Side-chain preferences of a nanobody modelled against a thiol-disulfide oxidoreductase

An aspartate just ahead of a Cys-x-x-Cys motif placed a negative charge in the binding site of the target, a thiol-disulfide oxidoreductase from Actinomycetota. All structures and effects on binding described here were computed, not measured.

Target sequence: MRPLMIFDGDCGFCTASVNVIRRWIRPDCDIEPWQYTDLPQFNLTPEECTQAVQFVDANRRVSSGSRAVMAMLRTAPLPWPVVGAIGDLPGIAWVANRTYKWIALNREKLPGSTPACSVPAA

Starting nanobody sequence: QVQLVESGGGLVQAGGSLRLSCAASGFTSRVWRMEWYRQAPGKEREGVALIYGGGHGTRYADSVKGRFTISRDNAKNTVYLQMNSLKPEDTAVYYCNVASFSRGAGPEQYWGQGTQVTVSA

Co-folded model of the target and the binder:
Amino acid sequence: MRPLMIFDGDCGFCTASVNVIRRWIRPDCDIEPWQYTDLPQFNLTPEECTQAVQFVDANRRVSSGSRAVMAMLRTAPLPWPVVGAIGDLPGIAWVANRTYKWIALNREKLPGSTPACSVPAA
Amino acid sequence: QVQLVESGGGLVQAGGSLRLSCAASGFTSRVWRMEWYRQAPGKEREGVALIYGGGHGTRYADSVKGRFTISRDNAKNTVYLQMNSLKPEDTAVYYCNVASFSRGAGPEQYWGQGTQVTVSA
């Protein structure tokens, strides 16, 4: 299968980030909102996809959060695969994961967060 | 060329009903979410209801829950908002928003021009 990056379509920051990725990084993978994706085939839940971006590789292996970002970079033209490889090194991966989690917890406050959806979850 | 055309707005007495329509045309990408927003004079635009494509359900603002129903006609590519038990507080311009994506173009959103709903006492 083609590699697939799954993001939260209801998140304005996440959607803006996808548009930046497509324009400037140009990864060789498909990108879909989780609200469109058949999640059970990847053993994913809406909650997991809302909390962190997911990346499914050609062998159907799933990465989340900062690791998903690094995996996505590895599909892009040079120099992005080098950045992805460095980001998965021990130590660096830990820092990247902590940074990703901080951003994910504060994404409502981040620039480019034109609301993709303003109806609160019930 | 993508076009969203809202209709069905107007003046109605409190307790009455209206049905808004948003006809979407010109999409070559998949529409995965359709929403209604409203903006009353002097207030910020707020979300009213949404419906996901493919049967992932609906959501409503607390202020309209139980009174408004969102639905979608896939054959006509049209979203509806059935507004019952209208109150003067529901007076606003109602906007349709459609989210689409394609693997070539990525995620995009489109807005309609709005339709006025006025609820008199």
């Amino acid at each position: 299968m083609r590699p697939l990056m799954i993001f939260d379509g209801d998140c304005g920051f996440c959607t803006a980030s996808v548009n930046v990725i497509r324009r400037w990084i140009r990864p060789d993978c498909d990108i879909e909102p989780w609200q469109y994706t058949d999640l059970p085939q990847f053993n994913l839940t809406p909650e997991e996809c809302t909390q962190a971006v997911q990346f499914v590789d050609a062998n159907r292996r799933v990465s989340s959060g900062s690791r998903a970002v690094m995996a996505m970079l590895r599909t892009a033209p040079l120099p992005w695969p080098v950045v992805g490889a460095i980001g998965d090194l021990p130590g660096i991966a830990w820092v990247a994961n902590r940074t990703y989690k901080w951003i994910a917890l504060n994404r409502e406050k981040l620039p480019g967060s034109t609301p993709a959806c303003s109806v609160p979850a019930a | 060329q993508v076009q969203l055309v809202e209709s069905g707005g107007g003046l109605v007495q409190a307790g009455g009903s209206l049905r808004l329509s948003c006809a979407a045309s010109g999409f070559t990408s998949r529409v995965w979410r359709m929403e209604w927003y409203r903006q009353a004079p002097g207030k910020e635009r707020e979300g009213v209801a949404l419906i996901y494509g493919g049967g992932h359900g609906t959501r409503y603002a607390d202020s309209v829950k139980g009174r408004f129903t969102i639905s979608r006609d896939n054959a006509k590519n049209t979203v509806y908002l059935q507004m019952n038990s209208l109150k003067p507080e529901d007076t606003a311009v109602y906007y349709c928003n459609v989210a689409s994506f394609s693997r070539g173009a990525g995620p995009e959103q489109y807005w309609g021009q709005g339709t006025q709903v006025t609820v008199s006492a």

Residues were numbered sequentially along each chain, not by an antibody scheme. In the starting model, that aspartate, Asp10, formed a salt bridge with nanobody Arg33 and a hydrogen bond with nanobody Tyr52. Nanobody Trp32 and Phe101 lay against target Pro33 and Tyr36, while the CDR3 loop reached the target helix carrying Val18, Asn19 and Arg22. Each mutant was built from, and compared with, the working design, the best nanobody up to that point.

In simulations of the complex, the CDR3 mutant Pro107His was predicted to bind more favorably than the starting design. Proline had rested against target Phe7, Thr15, Val18 and Asn19. Histidine kept the Phe7 and Val18 contacts and hydrogen-bonded to Arg22 and, through its backbone, to Asn19, suggesting that a polar ring suited this partly polar surface. The swap was carried forward.

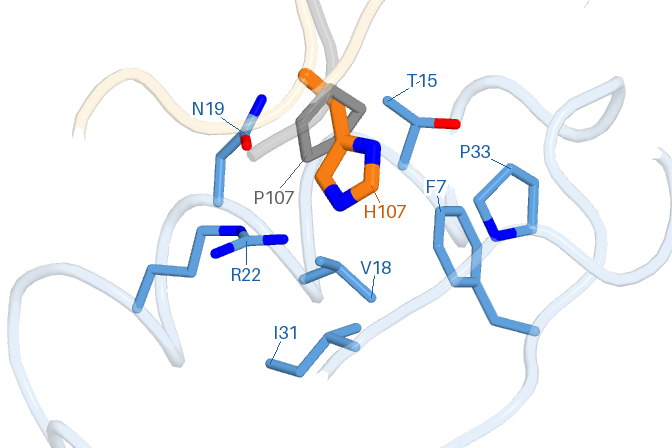
Pro107His beside target Phe7, Val18, Asn19 and Arg22, with the old side chain gray, the new one orange and target residues blue. Only one of the repeated predictions is pictured each time, with dashes for its possible hydrogen bonds; some don't hold up in repeat predictions, and the text doesn't count them.

The Tyr52His and His107Gly mutant looked like a large step backward in predicted binding. No reliable pose emerged. The swaps shortened the CDR2 partner of target Asp10 and removed the CDR3 ring beside target Phe7 and Arg22, and this mutant could not separate their effects.

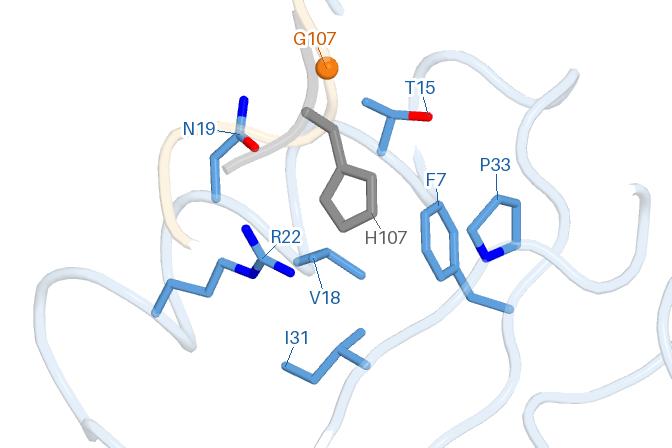
His107Gly near target Phe7, Val18, Asn19 and Arg22.

For Arg103Tyr with Ala105Val, both in CDR3, predicted binding was up. Arginine had paired with target Asp30 but also sat near the like charge of target Arg2. Tyrosine avoided that clash of charges, lay against target Arg22, Arg26, Pro27 and Ile31, and hydrogen-bonded to the Pro27 backbone. The backbone of Val105 gained a hydrogen bond to target Arg22. Both swaps were kept, with their shares of the gain unresolved.

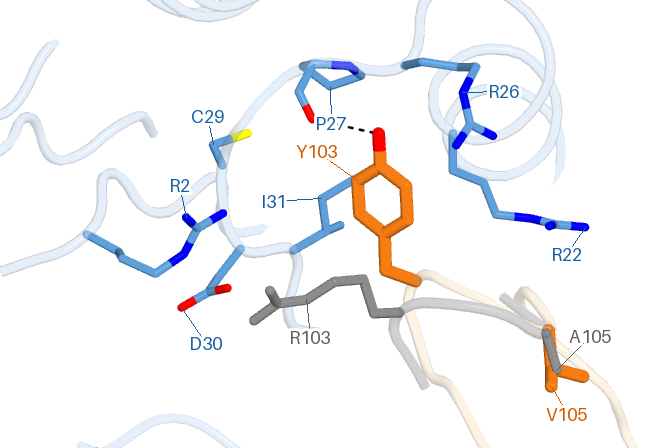
Arg103Tyr and Ala105Val with target Arg2, Arg22, Pro27 and Asp30.

The mutant combining Arg30Leu, Tyr52Ser, Tyr103Phe and Gly106Lys was predicted to bind far less favorably and could not be placed with confidence. It altered side chains that had hydrogen-bonded to target Ile31, Asp10 and Pro27, and put a positive charge near target Arg22. Any of these could have contributed.

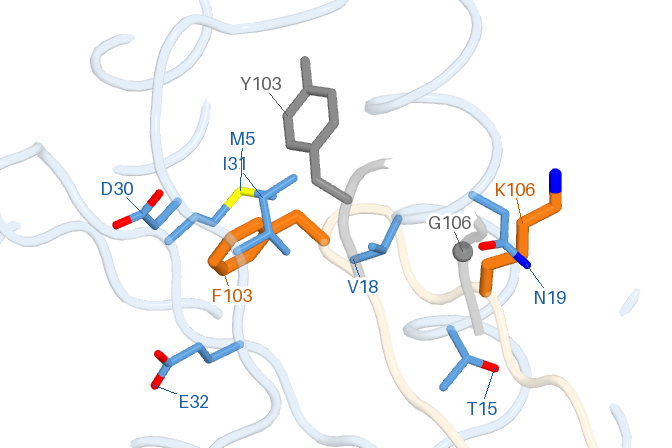
Tyr103Phe and Gly106Lys, laid onto the earlier pose, near target Val18, Asn19 and Ile31.

Gly106Pro in CDR3 appeared to be a large setback for modelled binding. Like glycine, proline only grazed target Asn19 and Arg22, while nanobody Phe101 moved from target Phe7, Val18 and Ile31 toward Glu32 and Tyr36. In this version of the loop, proline may have imposed rigidity without earning contact.

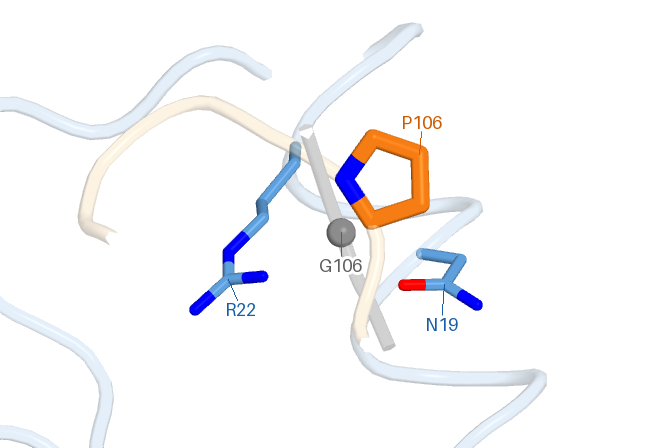
Gly106Pro beside target Asn19 and Arg22.

With Tyr103Phe alone, predicted binding was sharply down. Phenylalanine lacked the hydroxyl that had reached the target Pro27 backbone, and the ring moved toward target Phe7, Val18 and Asn19. The whole pose shifted, and nanobody His56 lost target Trp34 and Gln35. The hydroxyl therefore seemed to help position the loop.

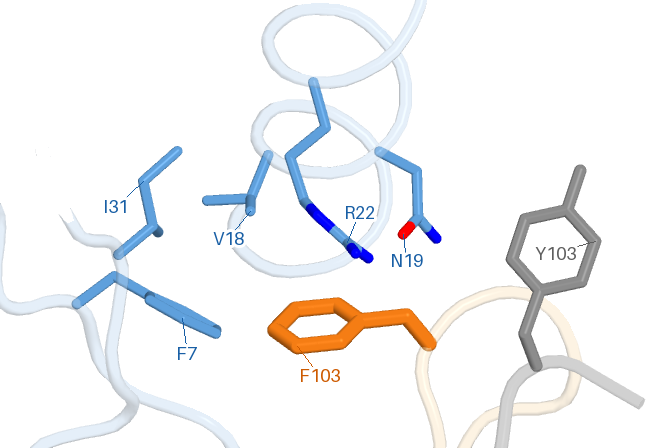
Tyr103Phe, with the old binder laid onto the new pose, near target Phe7, Val18 and Arg22.

The mutant with Arg30Lys in CDR1 and Gly53Thr in CDR2 was predicted to bind more favorably than the working design. Lysine retained contact with target Tyr36 and traded a hydrogen bond to the Ile31 backbone for a salt bridge with Glu32. Threonine, like glycine, stayed at the margin of target Gln35 and Tyr36. The charge pair was a plausible but untested cause, and both swaps were retained.

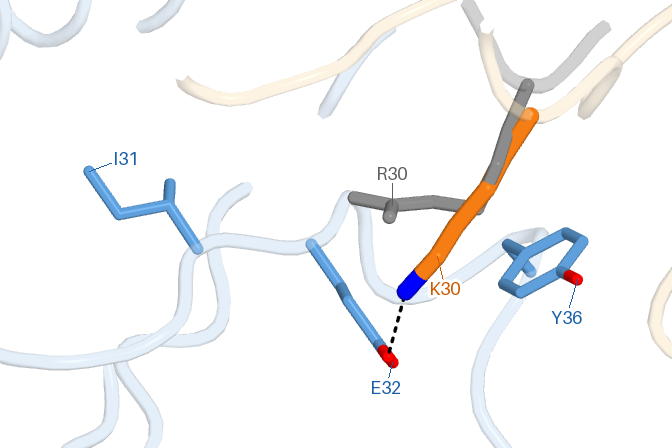
Arg30Lys with target Ile31, Glu32 and Tyr36.

The mutant carrying Gly54Ala, Gly104Leu, Gly106Pro and Gln109Glu looked like an improvement in the model. This time Pro106 nestled against target Val18, Asn19, Arg22 and Ile31. In CDR2, Ala54 met target Tyr36 in place of a backbone hydrogen bond to Gln35, while Leu104 and Glu109 hardly reached the target. Nanobody Arg59 gained a salt bridge to target Asp10, and Lys30 lost its own to target Glu32. Proline's fit apparently depended on the surrounding sequence. All four swaps entered the working design.

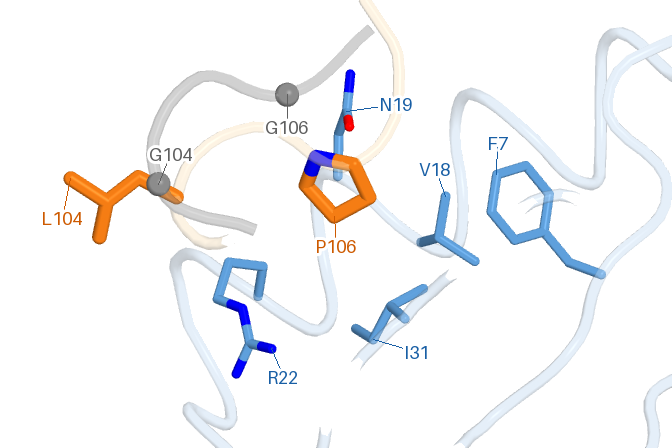
Gly106Pro and Gly104Leu near target Val18, Asn19, Arg22 and Ile31.

For the double reversion Tyr103Arg and Pro106Gly, computed binding was down. Arginine gave up tyrosine's contact with target Arg22 and again approached target Arg2, while glycine left the Val18 and Ile31 patch. Repulsion and lost packing were both plausible causes.

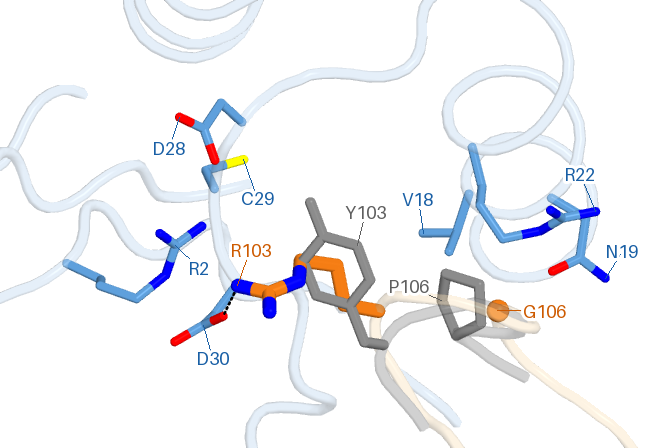
Tyr103Arg and Pro106Gly with target Arg2, Val18 and Arg22.

The framework mutant Ala49Gly was expected from simulation to bind about as favorably as the working design. Both residues merely brushed target Val119, so the methyl group probably added little. The swap was not kept.

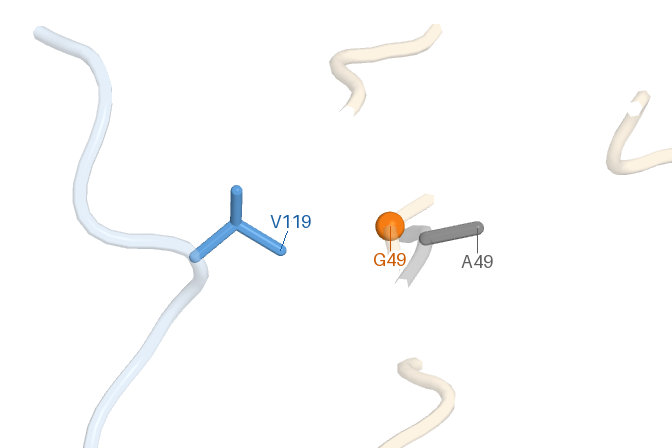
Ala49Gly beside target Val119.

Phe101Leu with Pro106Leu, both in CDR3, came out as a major step backward in predicted binding. Leu101 kept target Pro33 and Tyr36 but lost Glu32. Leu106 reached target Phe7, Val18 and Ile31 but left Asn19 and Arg22, and nanobody Tyr103 and His107 also loosened their hold on that helix.

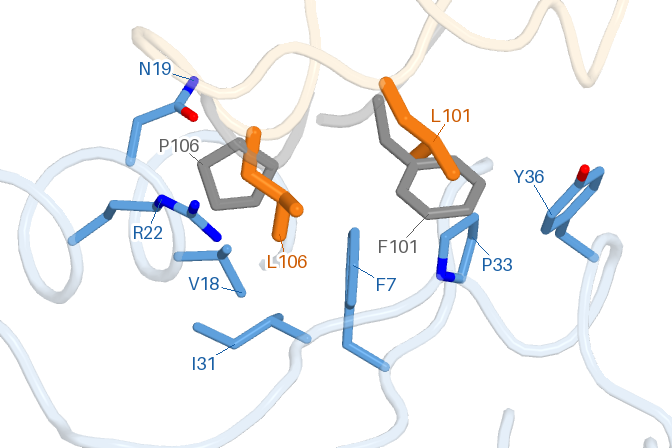
Pro106Leu and Phe101Leu near target Phe7, Val18, Pro33 and Tyr36.

For Val31Leu in CDR1 with Tyr52Gly in CDR2, predicted binding fell steeply, with no dependable pose. Val31 had been peripheral, whereas Tyr52 had bonded to target Asp10 and lain against Gln35. Losing that ring was the likelier cause, though it was not isolated.

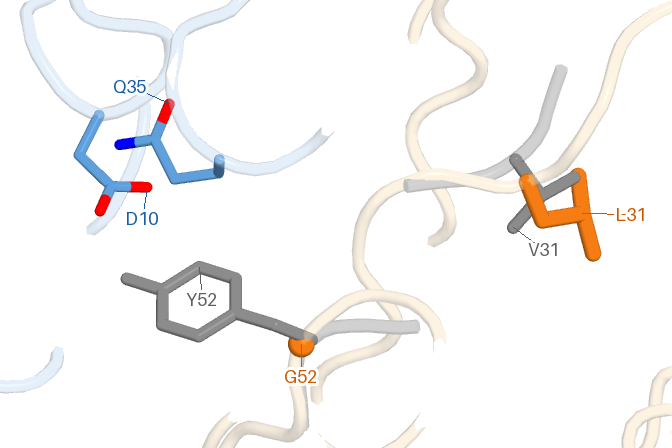
Tyr52Gly and Val31Leu, laid onto the earlier pose, near target Asp10 and Gln35.

In simulations, Pro106Leu alone was predicted to bind far less favorably. Leucine touched the same target residues as proline, but nanobody Tyr103 no longer lay against target Arg22, His107 lost its backbone bond to target Asn19, and Arg59 lost its salt bridge to target Asp10. Proline may thus have held the loop in a shape that served its neighbors.

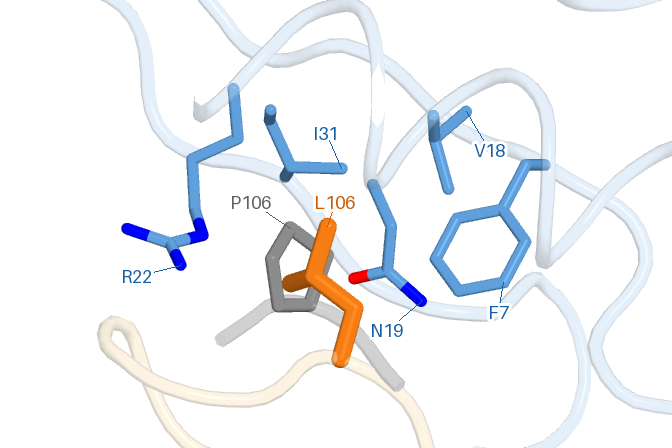
Pro106Leu among target Val18, Asn19, Arg22 and Ile31.

Pro106Met looked like a large loss in the model. Methionine covered the same patch and added a backbone hydrogen bond to target Asn19, yet the same contacts of nanobody Arg59, Tyr103 and His107 disappeared. A flexible hydrophobic chain seemed unable to replace the proline ring.

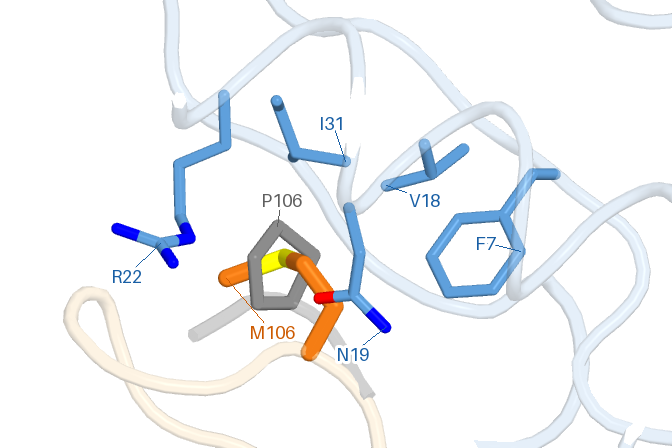
Pro106Met among target Val18, Asn19, Arg22 and Ile31.

With Ala54Phe in CDR2, predicted binding was flat. The ring extended alanine's contact with target Tyr36 to Thr37 and Asp38, but covering those polar residues apparently brought no net benefit. Alanine was retained.

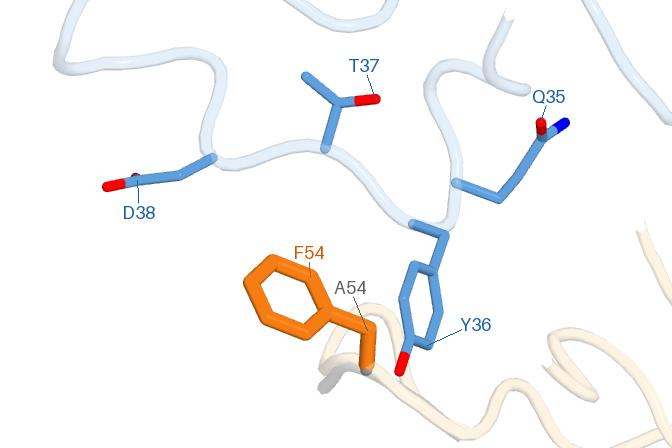
Ala54Phe near target Tyr36, Thr37 and Asp38.

The Tyr52His mutant was predicted to bind about as favorably as the working design and was not adopted. Histidine preserved both the hydrogen bond to target Asp10 and the contact with Gln35, so either polar ring appeared adequate. This pointed to His107Gly as the likelier problem in the earlier pairing, although the background had since changed.

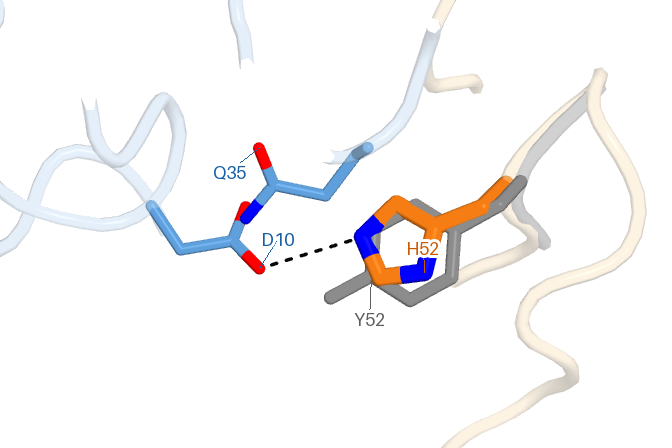
Tyr52His with target Asp10 and Gln35.

Phe101Arg in CDR3 appeared to be a severe setback for predicted binding and yielded no trustworthy pose. Phenylalanine had lain across target Glu32, Pro33 and Tyr36. A flexible, charged chain was presumably a poor match for the proline and tyrosine rings, despite the nearby glutamate.

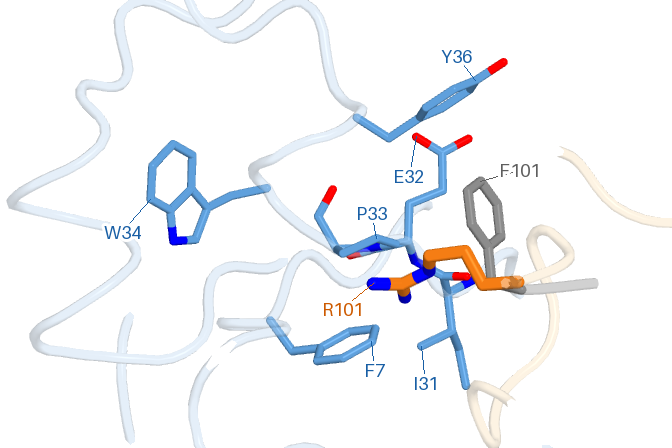
Phe101Arg, laid onto the earlier pose, near target Glu32, Pro33 and Tyr36.

The best design overall carried Arg30Lys, Gly53Thr, Gly54Ala, Arg103Tyr, Gly104Leu, Ala105Val, Gly106Pro, Pro107His and Gln109Glu. It was predicted to bind far better than the starting nanobody, with a confidently modelled interface.

Final nanobody sequence: QVQLVESGGGLVQAGGSLRLSCAASGFTSKVWRMEWYRQAPGKEREGVALIYTAGHGTRYADSVKGRFTISRDNAKNTVYLQMNSLKPEDTAVYYCNVASFSYLVPHEEYWGQGTQVTVSA

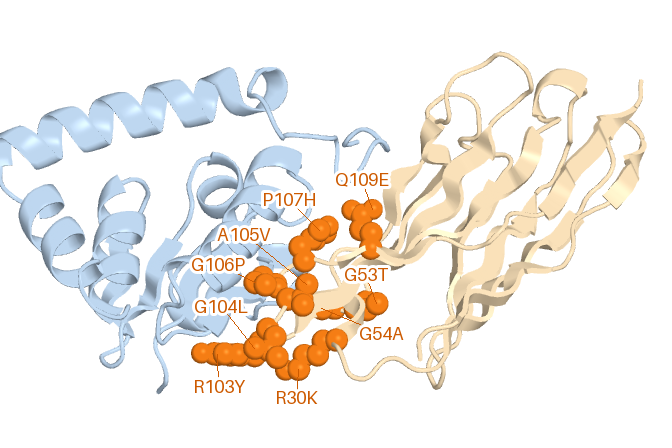
The final complex, with the target pale blue, the nanobody pale orange and side chains that differ from the start as orange spheres.

Around target Asp10, the predictions favored positive charges and a hydrogen-bonding ring, supplied by nanobody Arg33, Arg59 and either tyrosine or histidine at 52. Over target Pro33 and Tyr36, they favored aromatic cover from nanobody Trp32 and Phe101. Of these positions, 32, 33 and 59 were never varied, so their roles rested on contacts alone. Along the target helix bearing Val18, Asn19 and Arg22, the predictions favored nanobody Tyr103, His107 and Pro106, the proline only when accompanied by other swaps.

The models argued against arginine at nanobody position 101, phenylalanine at 103 and leucine or methionine at 106. On the evidence of combined swaps only, they also disfavored arginine at 103, near target Arg2, and very small residues at 52 or 107. Extra bulk at 54 and less bulk at 49 offered no predicted gain.